User: What surface does this binder cover? The target is a putative acetyltransferase from Comamonadaceae, possibly one domain of it, and the binder is a 92-residue minibinder.

Target: MKVEVATPEDAAEIAALGRLLHDTSSYADIPYNEAKVATLMQHLTKGGDNVVFVVRRDGAIVGGIAGSVAPQWFSDELLGYEFSFFVEPSARHSGAAVKLLLAFKSWCKARGAKKVRIGITTGIHEELTGKFYRRMGFQDAGTLFQLEV

Starting binder: MSYLDELMAMSDDELSKVFDEAVETIKKEGGISSFSLDQLKGLLQVMTDPDNKAAKEDLKIAESLPNDESRIQYLFEAMRELLEGEDYVKVF

Here is the predicted structure of the unmutated complex.
């Protein structure tokens, strides 16, 4: 199982997998726009300051991480940040997430980022998710709050 | 020459294959007996990046244990817990 850089030809498959994972996630009550996600993935896979890494099993994408490197709003110092990080249930416990995260960290460092940020936004299993990221070398960087309006 | 040195000398493709084999061994009943202490030290570090503070702390804790059997058990469980943590990587 090898980490690869996704291409625009992968965008539709990534968006379709995202729908399946979304329907079983804490976000399931928010409508998933598959065509919008496919368009975004086509953009992110064109290179430059964005990347999508994927892992395949038997020719199918079973996990991925999408992110960017960009300056912080107050500085020229570059920050890597993740938009999406997912592993299909059948590929969990296989090292897929570990490989994807290592590839993204490496890519951000090579692009000159000084920090990499990944958020816990589901509200589900926050302690256990945090344990995974801390074992991968991350440390707490703040809290996200949300208000219904 | 340590196992870490061997791993760090591998191509990305070879390292990925060694990683996959290690994962399959960790999942097998009795798979702990397939690893030496030196192998577990090397694998944990490359699976979490050698400069990773958490990996360094696991290695320090293992070194504080009274014998190699306990050190092997500790590091094997650290690797198993890492893989189990993938359950909590969330969608989207």
């Amino acid at each position: 199982m090898k980490v690869e850089v996704a291409t625009p030809e992968d965008a539709a498959e990534i968006a379709a997998l995202g729908r399946l994972l979304h329907d079983t996630s804490s976000y399931a009550d928010i409508p998933y726009n598959e065509a919008k996600v496919a368009t975004l993935m086509q953009h992110l896979t064109k290179g430059g300051d964005n990347v999508v890494f994927v892992v395949r099993r038997d020719g199918a994408i079973v996990g991925g991480i999408a992110g960017s490197v960009a300056p912080q709003w107050f500085s020229d110092e570059l920050l890597g940040y993740e938009f999406s990080f997912f592993v299909e249930p059948s590929a969990r416990h296989s090292g897929a997430a570990v490989k994807l995260l290592l590839a993204f960290k490496s890519w951000c460092k090579a692009r000159g980022a000084k920090k990499v940020r990944i958020g816990i936004t589901t509200g589900i299993h926050e302690e256990l998710t945090g344990k995974f990221y801390r074992r991968m070398g991350f440390q707490d960087a703040g809290t996200l709050f949300q208000l219904e309006v | 020459m340590s196992y870490l040195d061997e791993l760090m000398a591998m191509s990305d493709d070879e390292l990925s294959k060694v990683f996959d084999e290690a994962v399959e061994t960790i999942k097998k009943e009795g798979g702990i007996s397939s690893f030496s202490l030196d192998q577990l030290k090397g694998l944990l570090q490359v699976m979490t990046d050698p400069d990773n503070k958490a990996a360094k702390e696991d290695l320090k804790i293992a070194e504080s244990l009274p014998n190699d059997e306990s050190r092997i058990q500790y590091l094997f469980e650290a690797m198993r817990e890492l893989l189990e943590g993938e359950d909590y990587v969330k969608v989207f």

Reply: It covers the target's loop around H93, the helix that follows, and a stretch from H125 to M136, where hydrophobic side chains sit beside lysine and arginine. The binder's tail reaches toward the target's F85 and Y32. However believable they seem, all structures and binding effects here are computed, not measured.

User: What does the replacement F92L do? The binder's terminal phenylalanine rests against the target's Y32.

Reply: It is predicted to be tolerated, with no real change, so the starting design remains the current lead. Leucine only grazes the target's H22, Y27, S84 and F86, which suggests that the ring's contact with Y32 contributes little here.

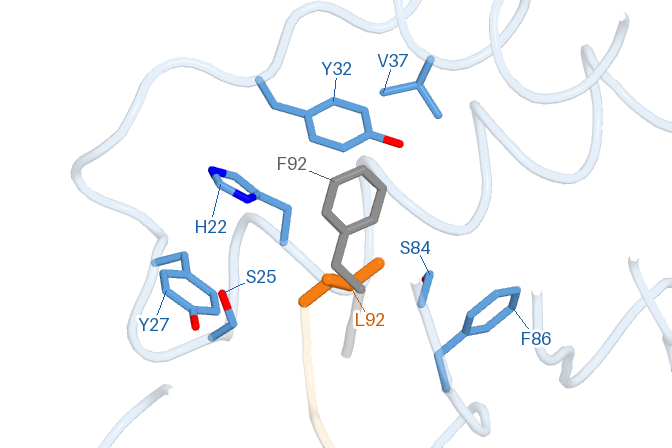
F92L near the target's Y27, Y32 and F86, with the old side chain gray, the new one orange and target residues blue. Throughout, dashed lines are the polar contacts of just the one model drawn; a bond that most other predictions lack is treated as absent in the text.

User: And F19W? In the binder's second helix, F19 lies against the target's G95, V98 and K99.

Reply: This is expected to hurt, and it is dropped. Tryptophan reaches the target's L102 but leaves G95, while the binder's S16 loses its hydrogen bond to K99 and its K27 loses contact with H93. The larger ring probably displaces its neighbors.

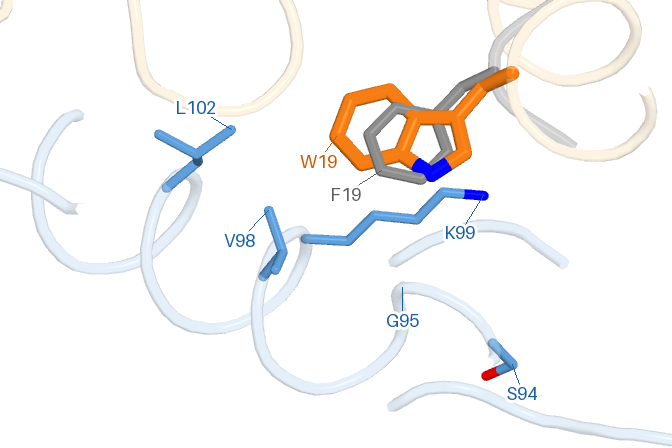
F19W beside the target's G95, V98, K99 and L102.

User: In the binder's tail, K90 just brushes the target's F85 and T122. How does K90S fare?

Reply: The replacement is predicted to be advantageous, and this candidate becomes the current lead. Serine has only glancing contact with the target's F85 and F86, so new contacts don't explain the gain. A short side chain may simply fit more easily than a long, charged one.

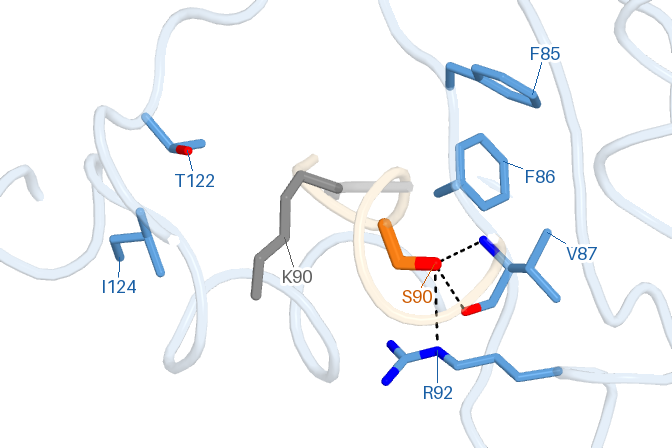
K90S near the target's F85, F86, V87 and R92.

User: What about S16N with A78G? The binder's S16 hydrogen-bonds to the target's K99 and M1 backbone, and A78, in its fifth helix, skims the target's R135.

Reply: Together they are expected to help, and both join the current lead. Asparagine keeps serine's hydrogen bonds, and the glycine backbone forms one with R135. Removing the methyl group may let that arginine approach, but neither replacement can be credited alone.

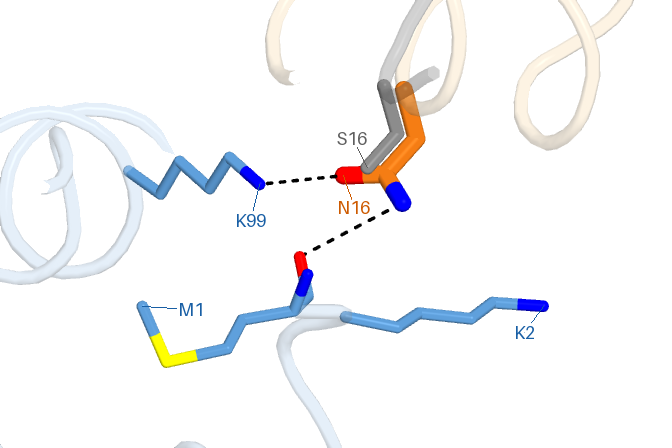
S16N with the target's M1, K2 and K99.

User: As modelled in the current lead, the binder's S90 hydrogen-bonds to the target's R92 and V87 backbone. What happens with S90A?

Reply: Alanine is predicted to be tolerated, making little difference, so serine stays. It gives up those bonds and lightly touches the target's F85, F86 and Y133. Small size seems to matter more here than the hydroxyl.

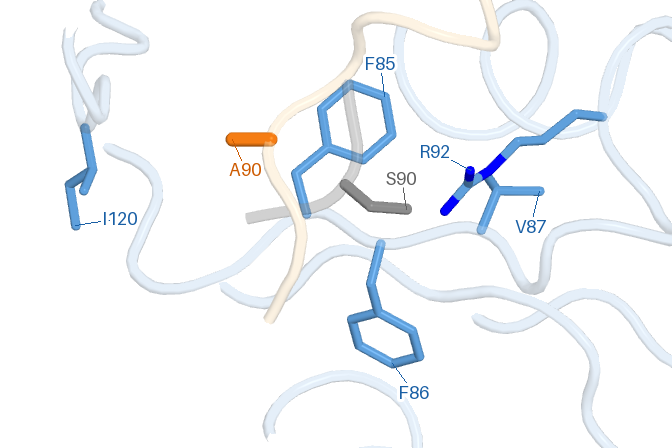
S90A among the target's F85, F86, V87 and R92.

User: How about E86K? This fifth-helix glutamate nestles against the target's R92, G95 and A97 and hydrogen-bonds to the backbone from H93 through V98.

Reply: It is predicted to be severely damaging and is discarded. Lysine abandons that network for the target's F85 and Y133, and the binder's L83 loses contact with H93. The target's loop leads into the start of a helix, where exposed backbone NH groups typically welcome a negative charge. Lysine cannot accept their hydrogen bonds, which likely explains the loss.

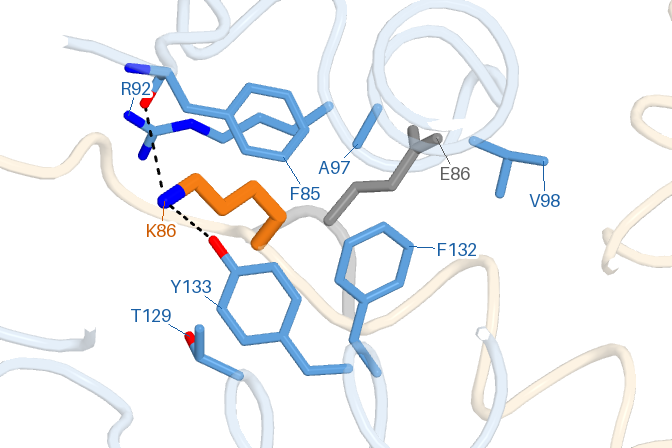
E86K with the target's F85, R92, A97, V98 and Y133.

User: Consider V89L with F92M in the binder's tail. V89 contacts the target's F85 and F132, and F92 now sits among its I14, G18, Y32, V37, M41, S84 and F86.

Reply: The pair is expected to hurt, so the current lead stands. Leucine keeps valine's partners, but methionine retains only S84, and the binder's E86 loses its bond to the target's V98. Thinner packing at the tip could be responsible, though the extra bulk at 89 might be too.

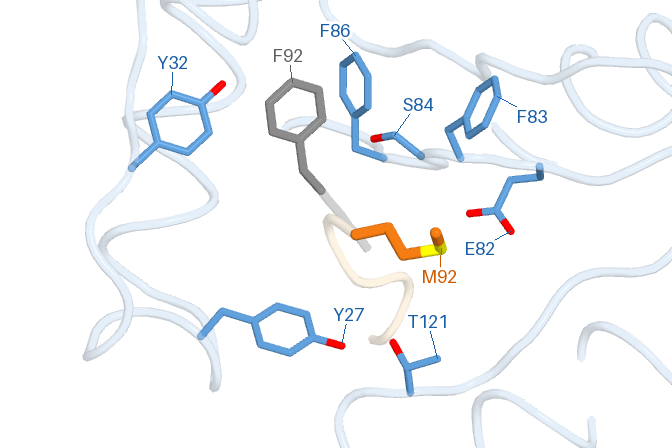
F92M near the target's Y32, S84 and F86.

User: What of D49P with E84Y? The binder's D49, in a loop, forms a salt bridge with the target's K105, while its E84 hardly reaches H93.

Reply: This candidate is predicted to be highly damaging and is set aside. No reliable bound arrangement emerges, so there are no new contacts to interpret. Proline removes a charge partner for K105 and restricts the backbone, but tyrosine's share of the harm is unknown.

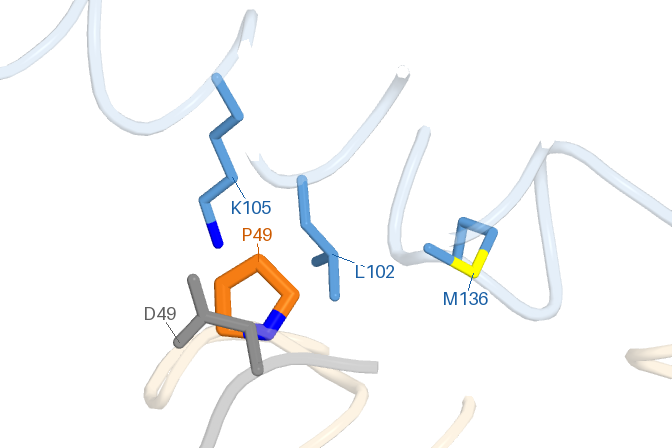
D49P, overlaid on the earlier design's pose, near the target's L102, K105 and M136.

User: And L83S with G85M, both in the binder's fifth helix? L83 leans on the target's H93, and G85 scarcely touches its F132.

Reply: Expect these to hurt badly; neither is kept. Methionine does pack against F132, but serine makes little contact with H93, and the binder's E86 loses its contacts with the target's R92 and V98. Leucine may brace the loop that holds the glutamate, although the two effects aren't separated.

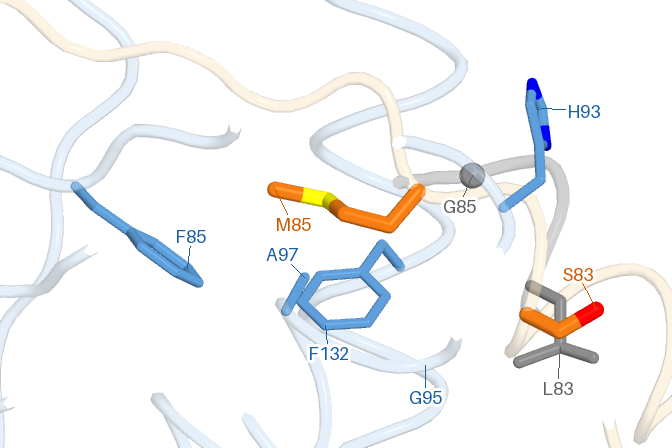
G85M and L83S near the target's H93, G95 and F132.

User: What if L83W comes with M47I? The binder's L83 still rests on the target's H93, and its third-helix M47 lies at the fringe of the target's V98, L102 and M136.

Reply: The combination is predicted to be very damaging and is rejected. Isoleucine stays just as peripheral, while tryptophan moves to V98, and the binder's F19 loses its packing there and on the target's G95. The two rings may compete for space, though isoleucine could also disturb the binder's fold.

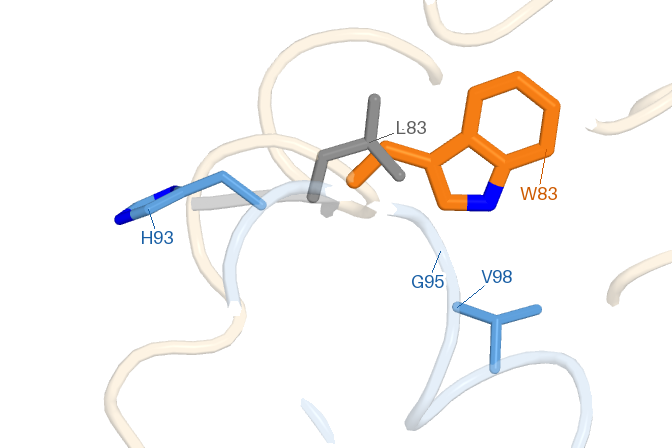
L83W beside the target's H93, G95 and V98.

User: How does E86N do, given that the binder's glutamate bonds to the target's H93 to V98 backbone?

Reply: It is expected to hurt greatly, so glutamate stays. The binder shifts, and asparagine ends up against the target's H125, outside the network. Taken with the lysine result, this suggests that polarity isn't enough: the site needs glutamate's charge, its reach, or both.

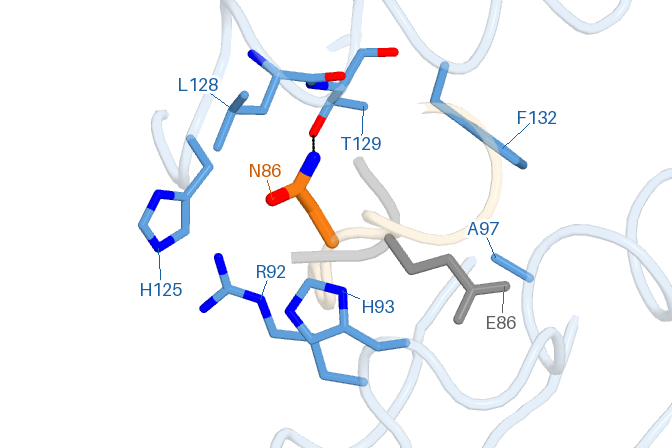
E86N with the target's R92, H93, A97 and H125.

User: What about N16K with S90E? The binder's N16 hydrogen-bonds to the target's M1 and K99, and its S90 to the target's V87 and R92.

Reply: Major damage is predicted, and the current lead is unchanged. The model finds no trustworthy placement for this candidate. Lysine could repel the target's K2 and K99, and glutamate could crowd a spot suited to small residues, but either explanation is conjecture.

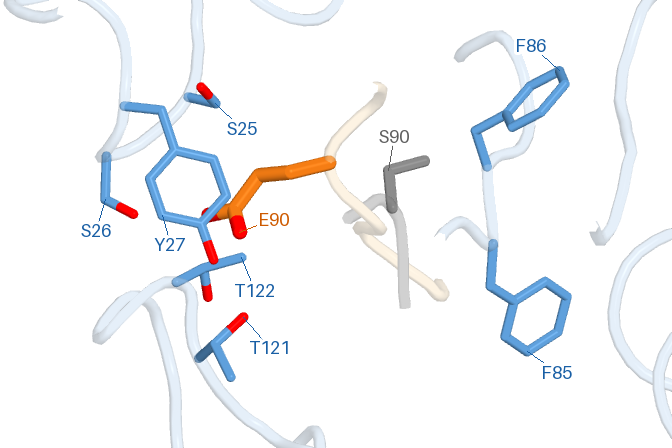
S90E, superimposed on the earlier design's pose, near the target's Y27, F85, F86 and T122.

User: And V23Q with F92Y? The binder's V23, in its second helix, touches the target's S94, and its F92 occupies the patch around the target's Y32 and F86.

Reply: These are expected to hurt substantially and are not adopted. The bound arrangement is too uncertain to read contacts from. Both add polar groups where nonpolar side chains were packed, which might be costly, but the blame can't be assigned.

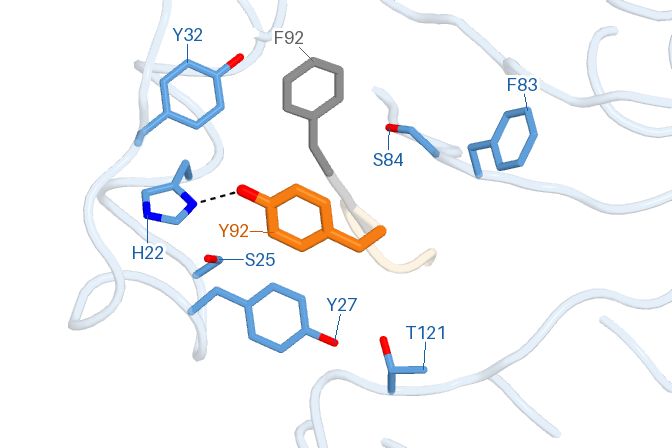
F92Y near the target's H22, Y27, Y32 and S84.

User: What does G85L do? The binder's glycine makes only faint contact with the target's F132.

Reply: Leucine is predicted to be advantageous and enters the current lead. It packs against the target's L128, K131 and F132, probably filling a hydrophobic gap, and it also favors a helix more than glycine does. Methionine reached F132 too, which hints that L83S was the problem in that pair, without proving it.

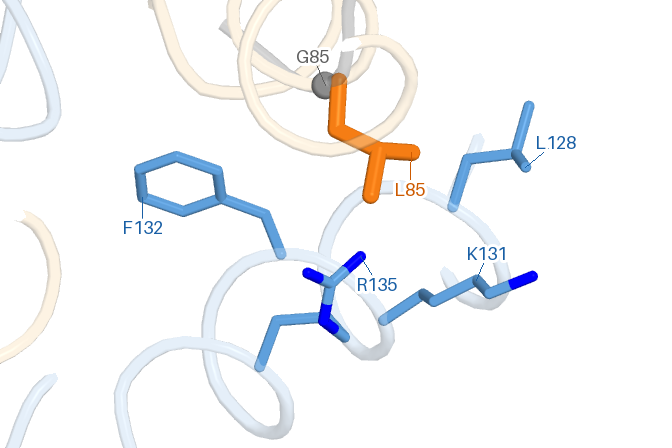
G85L against the target's L128, K131 and F132.

User: How about M47E with Y88H? The binder's M47 borders the target's V98, L102 and M136. Its Y88 lies against the target's H125, L128 and T129, with a backbone hydrogen bond to T129.

Reply: This candidate is predicted to be strongly damaging and is left behind. Histidine keeps L128 and the backbone bond but loses the other packing. Glutamate stays at the margin, placing a charge beside hydrophobic residues. Either could account for the decline.

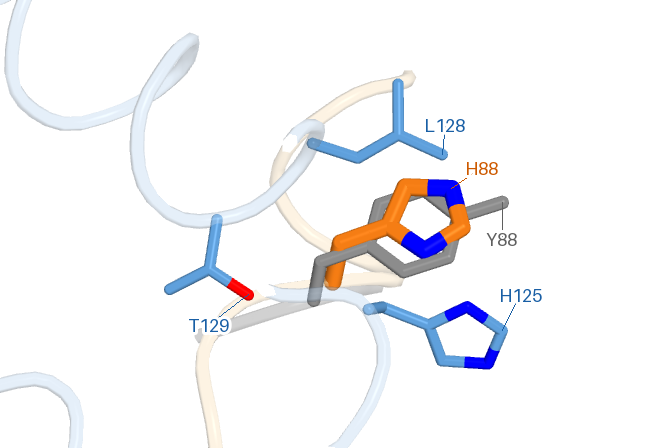
Y88H with the target's H125, L128 and T129.

User: Which design comes out best overall?

Reply: The one carrying S16N, A78G, G85L and K90S. It is predicted to be far better than the start, with a confidently modelled interface.

Its sequence: MSYLDELMAMSDDELNKVFDEAVETIKKEGGISSFSLDQLKGLLQVMTDPDNKAAKEDLKIAESLPNDESRIQYLFEGMRELLELEDYVSVF

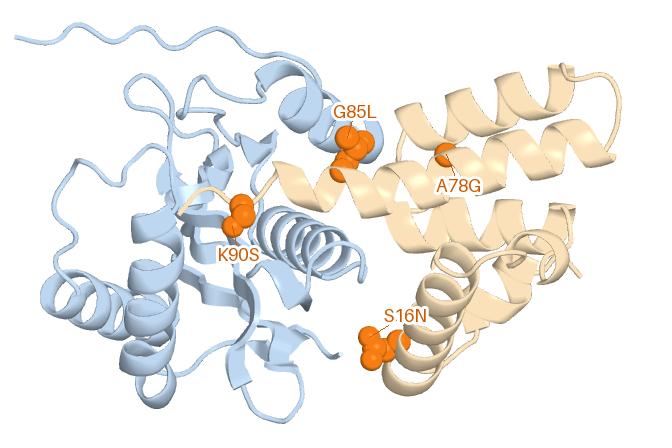
The whole final complex, with the target pale blue, the binder pale orange and side chains that differ from the start as orange spheres.

User: So what does this target want from a binder?

Reply: The predictions favor, above all, glutamate at binder position 86, bonded to the target's H93 to V98 backbone. They also favor leucine at 85 against the target's L128 and F132, phenylalanine at 19 against its V98 and K99, and a small residue at 90. Position 92 takes phenylalanine or, in the starting design, leucine.

The binder's L82, L83, Y88 and V89 supply further packing, while its D13, D20, D49, D51, D58 and E81 pair with the target's lysines and R135, though none of these is tested alone. N16 and G78 are supported only as a pair.

The predictions argue against lysine or asparagine at 86, tryptophan at 19 and lysine at 90. More tentatively, since the evidence comes from paired replacements, they discourage resizing L83, shrinking Y88, putting proline at 49 or adding polar groups at nonpolar contacts.